# A helical minibinder against a Caulobacter OmpA-like domain-containing protein

The target, an OmpA-like domain-containing protein from Caulobacter: MQRRTFIIGTAALSAIPALASAEAGWSPPLIIRFAPGSAEIDRHAVGQLEGFKAAFEARANPRNGDSIRVTGHMDEAERRQNLRDLPQQRADAVVEALADLGMQRGRARARRSLDRLVDVAGPSADNRVVLLSWRVAS

The starting binder, 68 residues long: SDEELRKEALKLAEKLKKKSEERVKKAGGAERNMAIDTLAWVPIAEKTFKENGASPLEIMILKKYLAL

Folding the sequences together gives this model.
Amino acid sequence: MQRRTFIIGTAALSAIPALASAEAGWSPPLIIRFAPGSAEIDRHAVGQLEGFKAAFEARANPRNGDSIRVTGHMDEAERRQNLRDLPQQRADAVVEALADLGMQRGRARARRSLDRLVDVAGPSADNRVVLLSWRVAS
Amino acid sequence: SDEELRKEALKLAEKLKKKSEERVKKAGGAERNMAIDTLAWVPIAEKTFKENGASPLEIMILKKYLAL
């Protein structure tokens, strides 16, 4: 059976409607990935966050209310294990890592999402993520 | 395959970069700001794709931003 990119795109739109509606005015997300059951920020993730911080701060005006949206997610296997705090813990860990790198407090807001980013009923590296986006006020 | 996803992601990122460069020149307001932010994001994403590959999620995001 041949898989078409068009068909995948259609299924993706139905699978992540919150992503579609929430992206207006925001940068594309940087994806920080996590091991199963973990909110630990590894060395690779620190490098990603350093690059994100540098790019945001080159764009940001400290007086304009520019913001960073930090959204934590989990996969279905983690949900079945009742790890319901894990998305928030992941988002909080990323905000703390950015602060440890010297980002001004109050720029980044951690939040959780209960929505799956990809429609996978079990373990998924694409659902074990934090999404970081910024929006620079005009 | 993983290599196919990496190649596709890098190709889409280059397309998004070029589209965003055009928007910076031609658009104003919020559209221009999003394009500038997208251009700042592209090098970070390309480094990730080169070092770690890409997944279907990254392909979906790239296609979404290309469609905006």

The binder engages the site mainly through two helices. Helix 2 lies against the target's Pro28, Gly51, Arg59 and Trp134. Helix 3 covers a nonpolar patch formed by target Ile31, Leu117 and Val118, beside the charged Arg33 and Asp126, and reaches the target loop around Trp26.

All structures and binding outcomes here are computed predictions, with no measurements behind them. Each variant is built on, and compared with, the best design so far, called the incumbent.

## L57H and Y65M

Introducing L57H and Y65M sharply lowers predicted affinity, and the starting design remains the incumbent. Binder Leu57 sits against target Ile31, Leu117 and Val118, while binder Tyr65 hydrogen-bonds to the backbone of target Trp26 and Ser27. Histidine brings polarity to a greasy patch, and methionine lacks tyrosine's hydroxyl. Either could matter, but the variant cannot be placed reliably on the target.

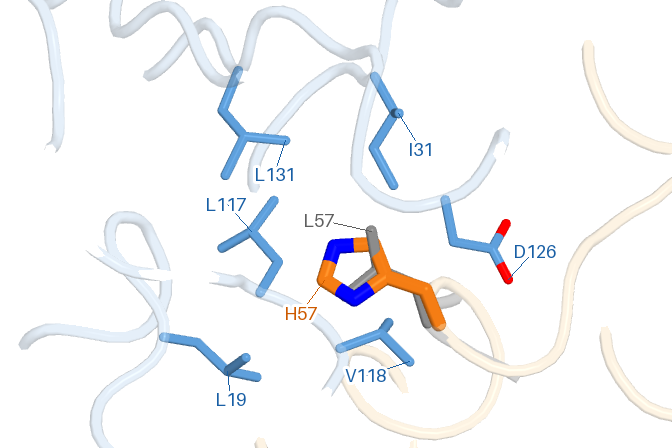
L57H, with the old side chain gray, the new one orange, and target residues including Ile31, Leu117 and Val118 blue. Here and below, any dashes link polar atoms that lie close in one sampled model; the text goes by what most predictions agree on, which may be fewer bonds.

## D37L and I44Y

Should the binder carry D37L and I44Y, its affinity is expected to hold steady, so the incumbent stays. Leucine at 37 gives up a salt bridge to target Arg59 and a hydrogen bond to Trp134 but adds nonpolar contact with Val136, perhaps in compensation. Tyrosine at 44 rests on target Gly51, as isoleucine does.

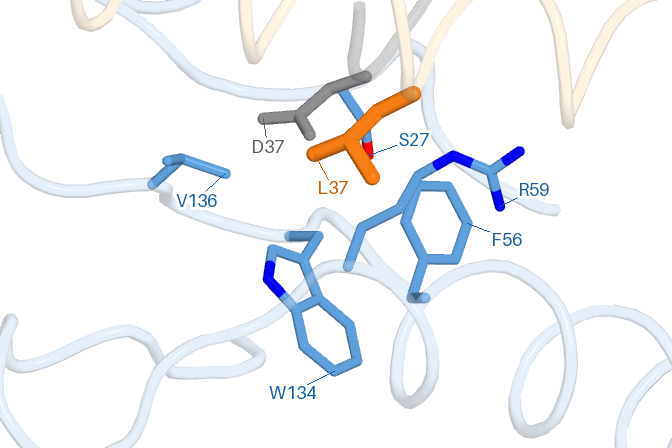
D37L beside target Ser27, Arg59, Trp134 and Val136.

## L57K and Y65R

The pairing of L57K and Y65R is a large loss for predicted binding and is dropped. No dependable bound structure emerges. Burying lysine's charge in the nonpolar patch that holds binder Leu57 would probably be costly, although this variant alone cannot separate that cost from the loss of the tyrosine.

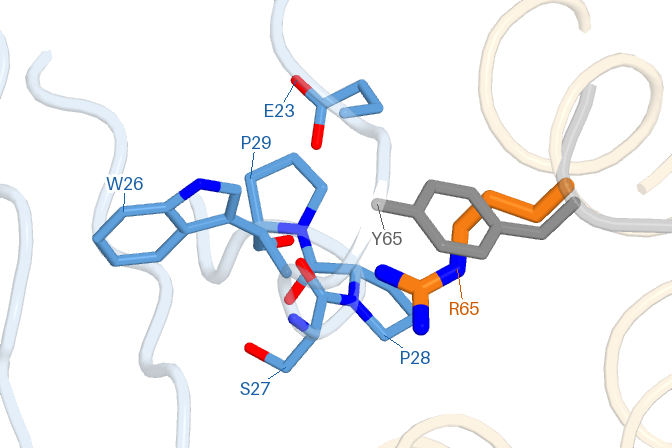
Y65R, with the variant laid onto the earlier design's pose, near target Trp26, Ser27 and Pro28.

## M34R and N52A

Introducing M34R and N52A greatly raises predicted affinity, and this variant becomes the incumbent. Position 34 only grazes the target, before and after. At 52, alanine replaces a hydrogen bond to target His44 with simple packing. Nearby, binder Ile44 gains contact with target Phe52, and binder Thr48 hydrogen-bonds to target Gln48. The smaller side chain may let helix 2 settle closer, but neither substitution can be credited separately.

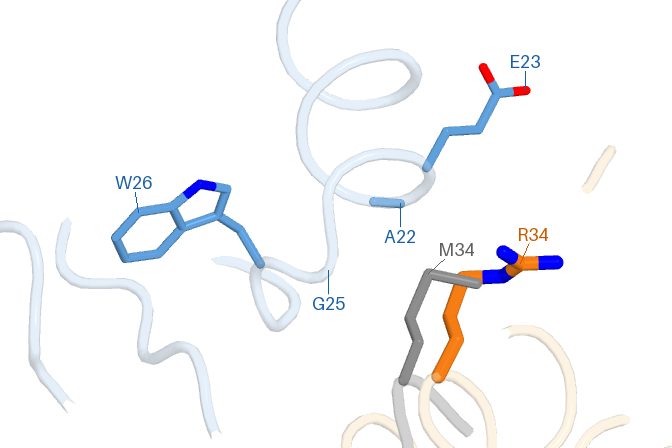
M34R near target Ala22, Glu23, Gly25 and Trp26.

## A40M

Should the binder carry A40M, its modelled affinity rises, and the substitution is carried forward. Alanine reaches only target Trp134, whereas methionine also lies against Ala55, Ala58 and Arg59. The longer nonpolar side chain probably fills space beside the target helix. The gain comes even though binder Trp41 loses a hydrogen bond to target Pro28 and binder Ile44 parts from target Phe52.

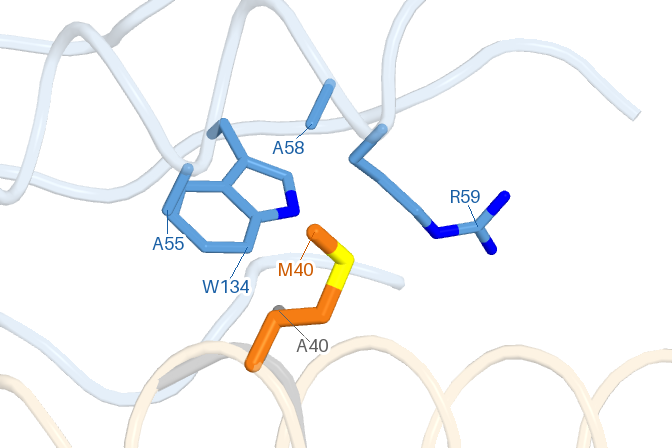
A40M among target Ala55, Ala58, Arg59 and Trp134.

## R34F and W41Y

Together, R34F and W41Y are predicted to be binding-neutral, and neither is kept. Phenylalanine at 34 meets target Ala24 and Val136 in place of Ala22. Tyrosine at 41 stays against target Pro28 but loses tryptophan's hydrogen bond to the Pro29 backbone. These changes may offset each other, or each may matter little.

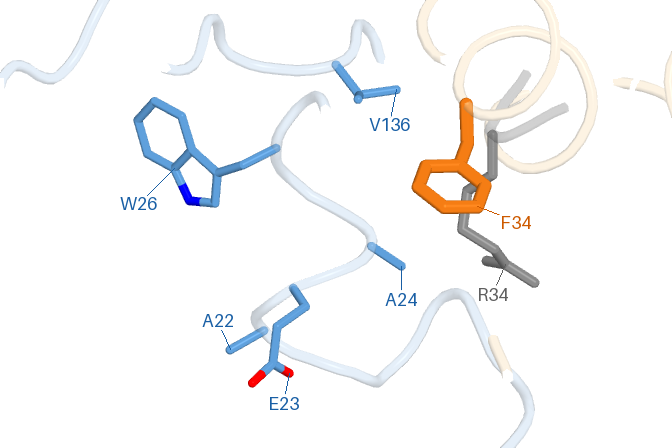
R34F near target Ala22, Ala24 and Val136.

## L57F

Introducing L57F keeps predicted affinity where it is, and the incumbent retains leucine. Phenylalanine preserves the contacts with target Ile31, Leu117 and Asp126 and also reaches Val118. The patch seems to accept either an aliphatic or an aromatic hydrophobe, with no evident reward for extra bulk.

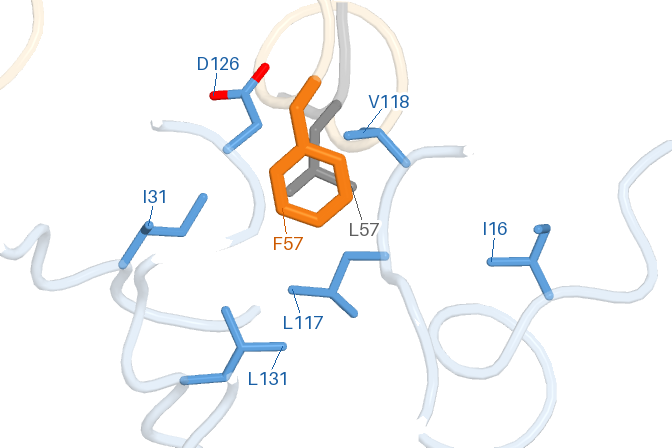
L57F against target Ile31, Leu117, Val118 and Asp126.

## N33S

Should the binder carry N33S, its computed affinity holds steady, so asparagine stays. In the incumbent, binder Asn33 only brushes target Arg59 and Ser138. Serine hydrogen-bonds to that arginine through both backbone and side chain. Such bonds often yield little because they replace bonds to water, which may be the case here.

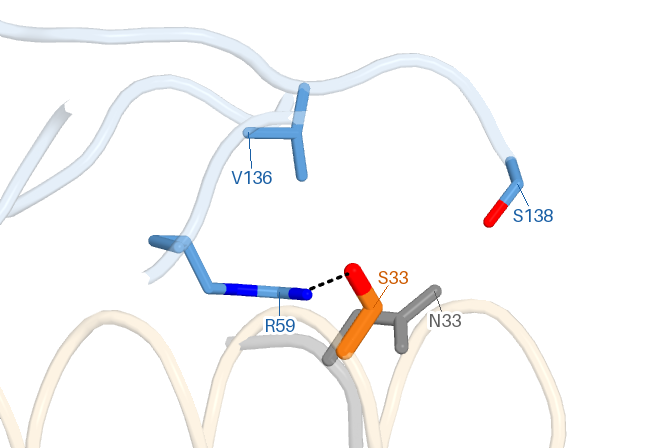
N33S near target Arg59, Val136 and Ser138.

## W41F and Y65F

The combination of W41F and Y65F is neutral for predicted binding and is set aside. Phenylalanine cannot form the hydrogen bonds that binder Trp41 and Tyr65 make to the target backbone, here at Pro29 and Ala18 respectively. Both rings still meet target Pro28, and binder Lys64 gains a salt bridge to target Glu23. The lost bonds appear dispensable in this setting.

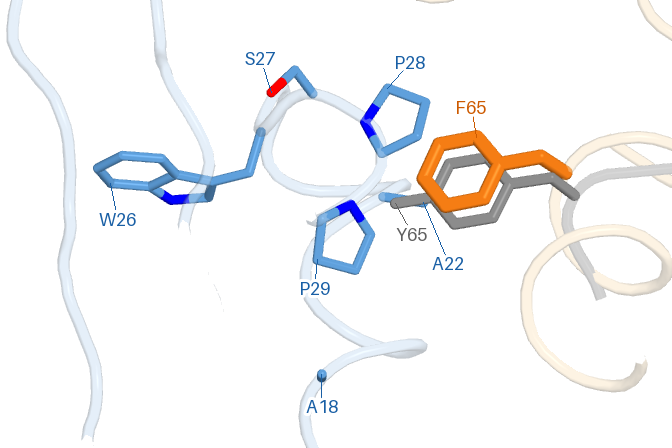
Y65F beside target Ala18, Ala22, Ser27 and Pro28.

## M40D

Introducing M40D lowers predicted affinity steeply, and the incumbent stands. Aspartate holds none of methionine's contacts with target Ala55, Ala58, Arg59 and Trp134. The binder shifts, and its Ile36 and Asp37 both lose hold of target Arg59. A short, charged side chain is expensive to strip of water, and this largely nonpolar surface probably offers too little in return, despite the nearby arginine.

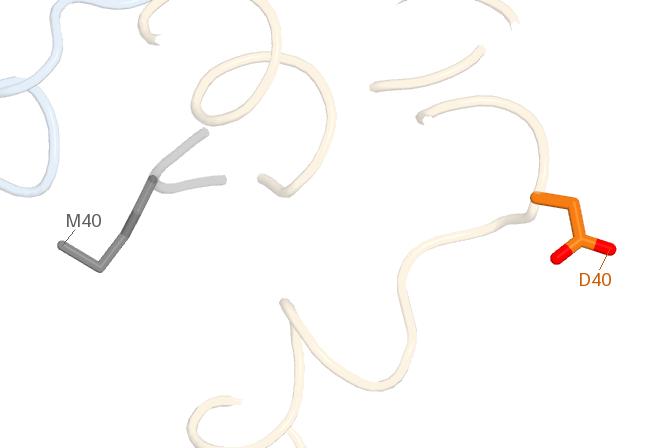
M40D, with the old binder laid onto the new pose and no target residue close enough to be drawn.

## M40L and E58D

Should the binder carry M40L and E58D, its predicted affinity rises, making this variant the incumbent. Leucine keeps contact with target Ala55 and Ala58 but not Arg59 or Trp134. Aspartate keeps the salt bridge to target Arg33 while leaving Ile31.

Elsewhere, binder Ile36 and Asp37 release target Arg59, binder Asn33 engages target Ala60 and Asn61, and binder Ala30 meets target Ser138. Since both substituted residues touch less of the target, the benefit may lie in this rearrangement, and it cannot be assigned to either one.

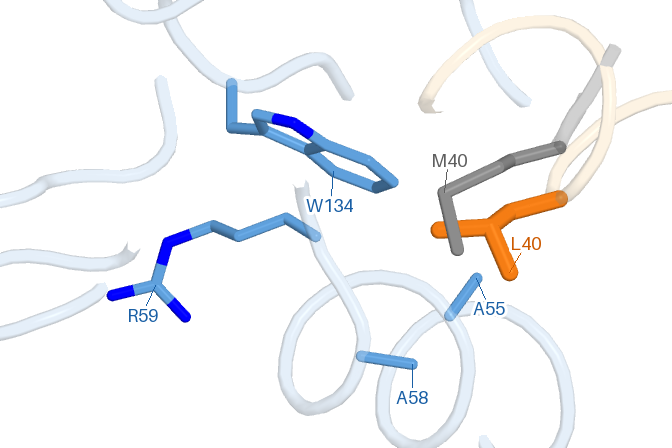
M40L beside target Ala55, Ala58, Arg59 and Trp134.

## I36E and L68Q

I36E with L68Q is a loss for modelled binding and is discarded. Glutamate at 36 exchanges packing against target Ala60 for a salt bridge to Arg59, and the contacts just gained by binder Ala30 and Asn33 disappear. Glutamine at 68 loses leucine's hold on target Glu23 and Ala24. The added charge pairing apparently fails to repay the lost packing.

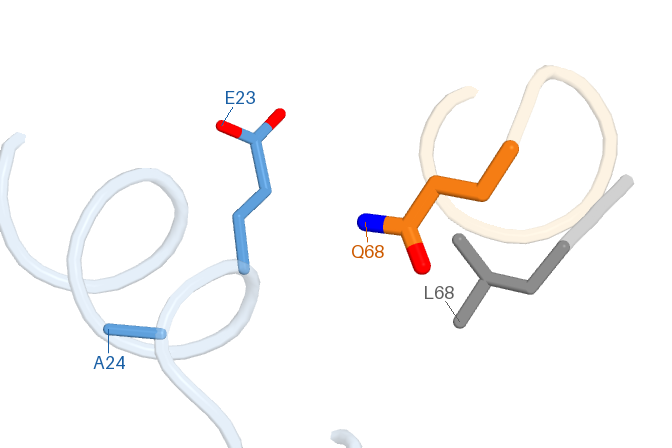
L68Q near target Glu23 and Ala24.

## W41I and K64F

Introducing W41I and K64F leaves expected affinity about the same, and the incumbent is unchanged. Isoleucine at 41 forfeits hydrogen bonds to the backbone of target Pro28 and Pro29 but nestles among Pro28, Phe52 and Trp134. Phenylalanine at 64 lies against target Ala20 and Glu23, where lysine makes only glancing contact. The broader packing may simply balance the missing bonds.

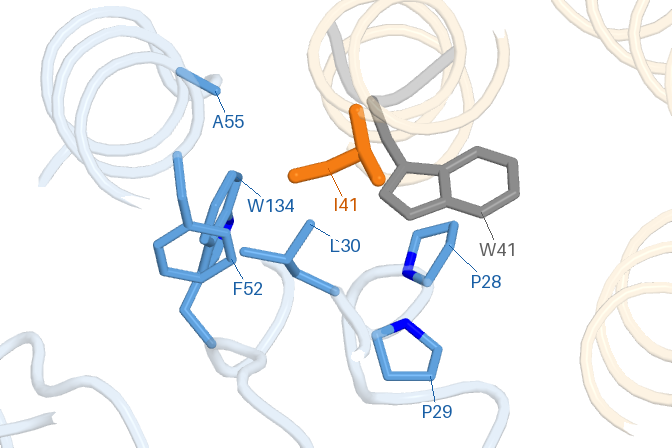
W41I among target Pro28, Pro29, Phe52 and Trp134.

## I36K and Y65S

Should the binder carry I36K and Y65S, its predicted affinity falls, so neither is retained. Position 36 moves from target Ala60 to Arg59, and binder Ala30 and Asn33 again lose contacts. Serine at 65 scarcely reaches target Pro28 and makes none of tyrosine's hydrogen bonds to the loop. Either the rearranged helix 2 contacts or the vacated loop surface could explain the decline.

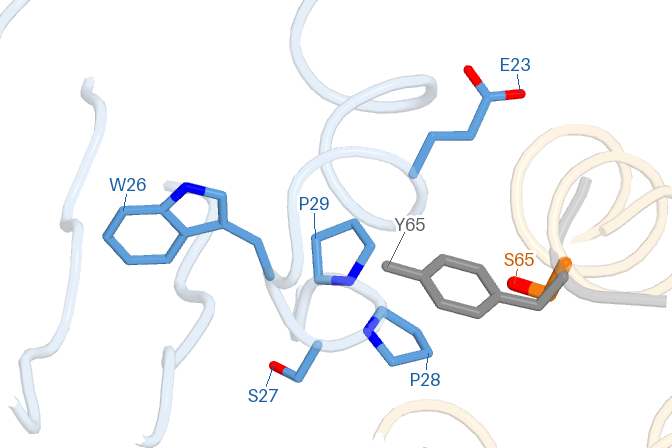
Y65S beside target Glu23, Trp26, Ser27 and Pro28.

## I61W and K64I

I61W with K64I is computed to be binding-neutral and is not carried forward. Tryptophan at 61 keeps contact with target Pro29 and trades Ile31 for Ala18. Isoleucine at 64 gains target Ala18 and Leu19, while binder Tyr65 loses its bond to target Glu23. More nonpolar contact along this stretch brings no evident net benefit.

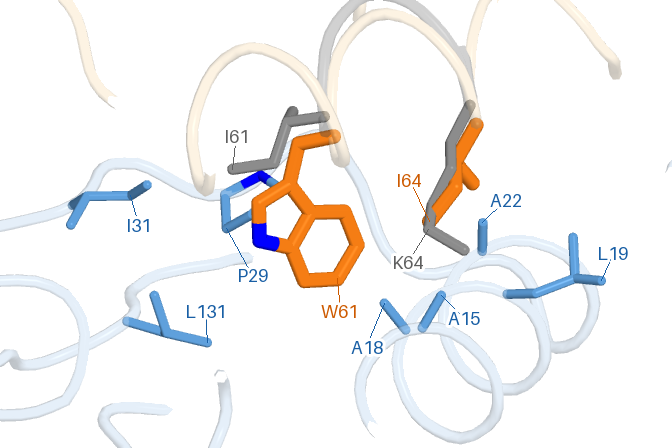
I61W and K64I near target Ala18, Leu19, Pro29 and Ile31.

## R34F

Introducing R34F alone maintains predicted affinity, and arginine stays. Both side chains lie against target Ala24 and Val136, but only arginine hydrogen-bonds to the Ala24 backbone. Neither that bond nor the positive charge appears essential.

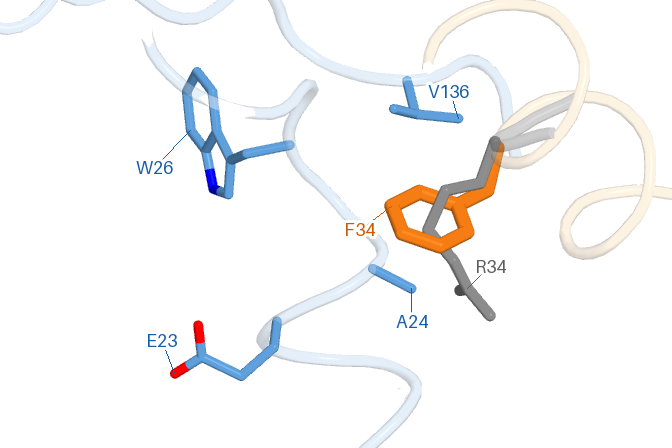
R34F beside target Ala24, Trp26 and Val136.

## K64A and Y65L

Should the binder carry K64A and Y65L, its modelled affinity holds level, and the incumbent remains. Position 64 has little contact as either lysine or alanine. Leucine at 65 loses tyrosine's hydrogen bonds to the loop but rests on target Ala22 and Pro28, suggesting that packing can suffice there.

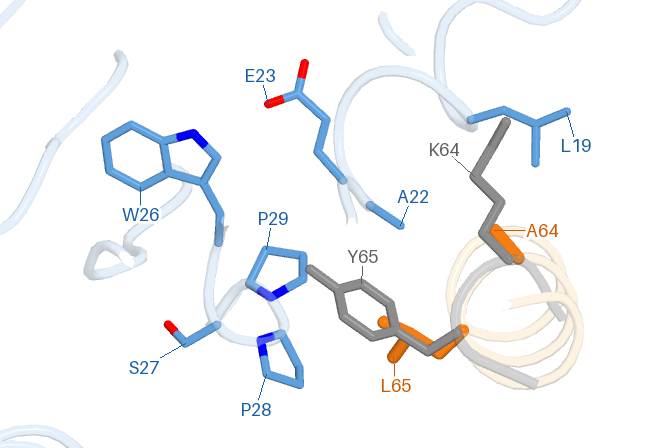
Y65L and K64A near target Leu19, Ala22, Glu23 and Pro28.

## Y65R

Y65R alone is neutral for predicted binding, so tyrosine is kept. Arginine preserves the contact with target Pro28 and the hydrogen bonds to the backbone of Glu23 and Trp26. This tolerance points to L57K as the likelier cause of the large loss when the two are combined, although the surrounding binder sequence differs.

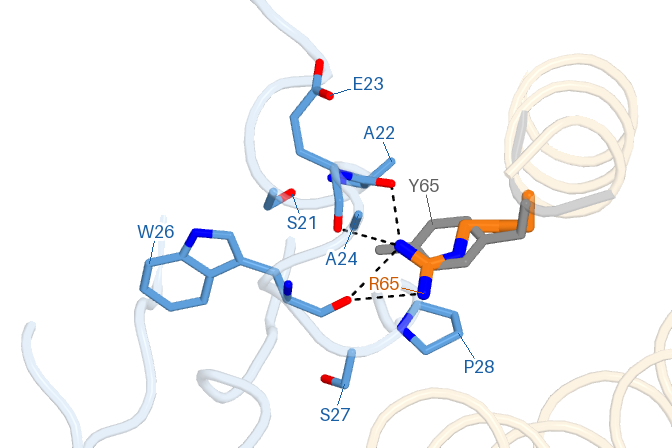
Y65R beside target Glu23, Trp26, Ser27 and Pro28.

## The final design and what the target favors

The best design overall is the variant that introduces M40L and E58D. It differs from the start by M34R, M40 in turn becoming leucine for a net A40L, N52A and E58D, and is predicted to bind far better, with a confidently modelled interface.

Its sequence: SDEELRKEALKLAEKLKKKSEERVKKAGGAERNRAIDTLLWVPIAEKTFKEAGASPLDIMILKKYLAL

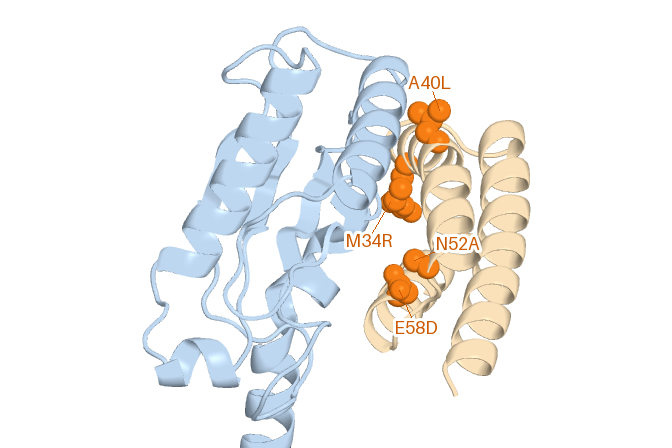
The final complex, with the target pale blue, the binder pale orange and the side chains that differ from the start as orange spheres.

The predictions favor nonpolar anchors at binder positions 40 and 57. At 40, facing target Ala55 and Ala58, methionine improves on alanine, and leucine serves in the best design. At 57, leucine or phenylalanine suits the patch around target Ile31 and Leu117. Aspartate at 40 is best avoided, and probably histidine and lysine at 57, though those two appear only alongside other substitutions.

Between the anchors, the models favor side chains at binder positions 41 and 65 large enough to lie against target Pro28. Aromatic and aliphatic residues both serve, as does arginine at 65, and particular hydrogen bonds seem to matter less than packing. Binder Ile36 and Leu68 are worth preserving and serine at 65 worth avoiding, again on the evidence of paired substitutions.

The favored design also has a small alanine at 52, introduced together with Arg34, and an aspartate at 58 that pairs with target Arg33. Binder positions 34 and 64 tolerate quite different side chains. Across this surface, extra contacts alone often leave predicted affinity unchanged, so the first priority is to keep the target's nonpolar patches covered by side chains of matching character.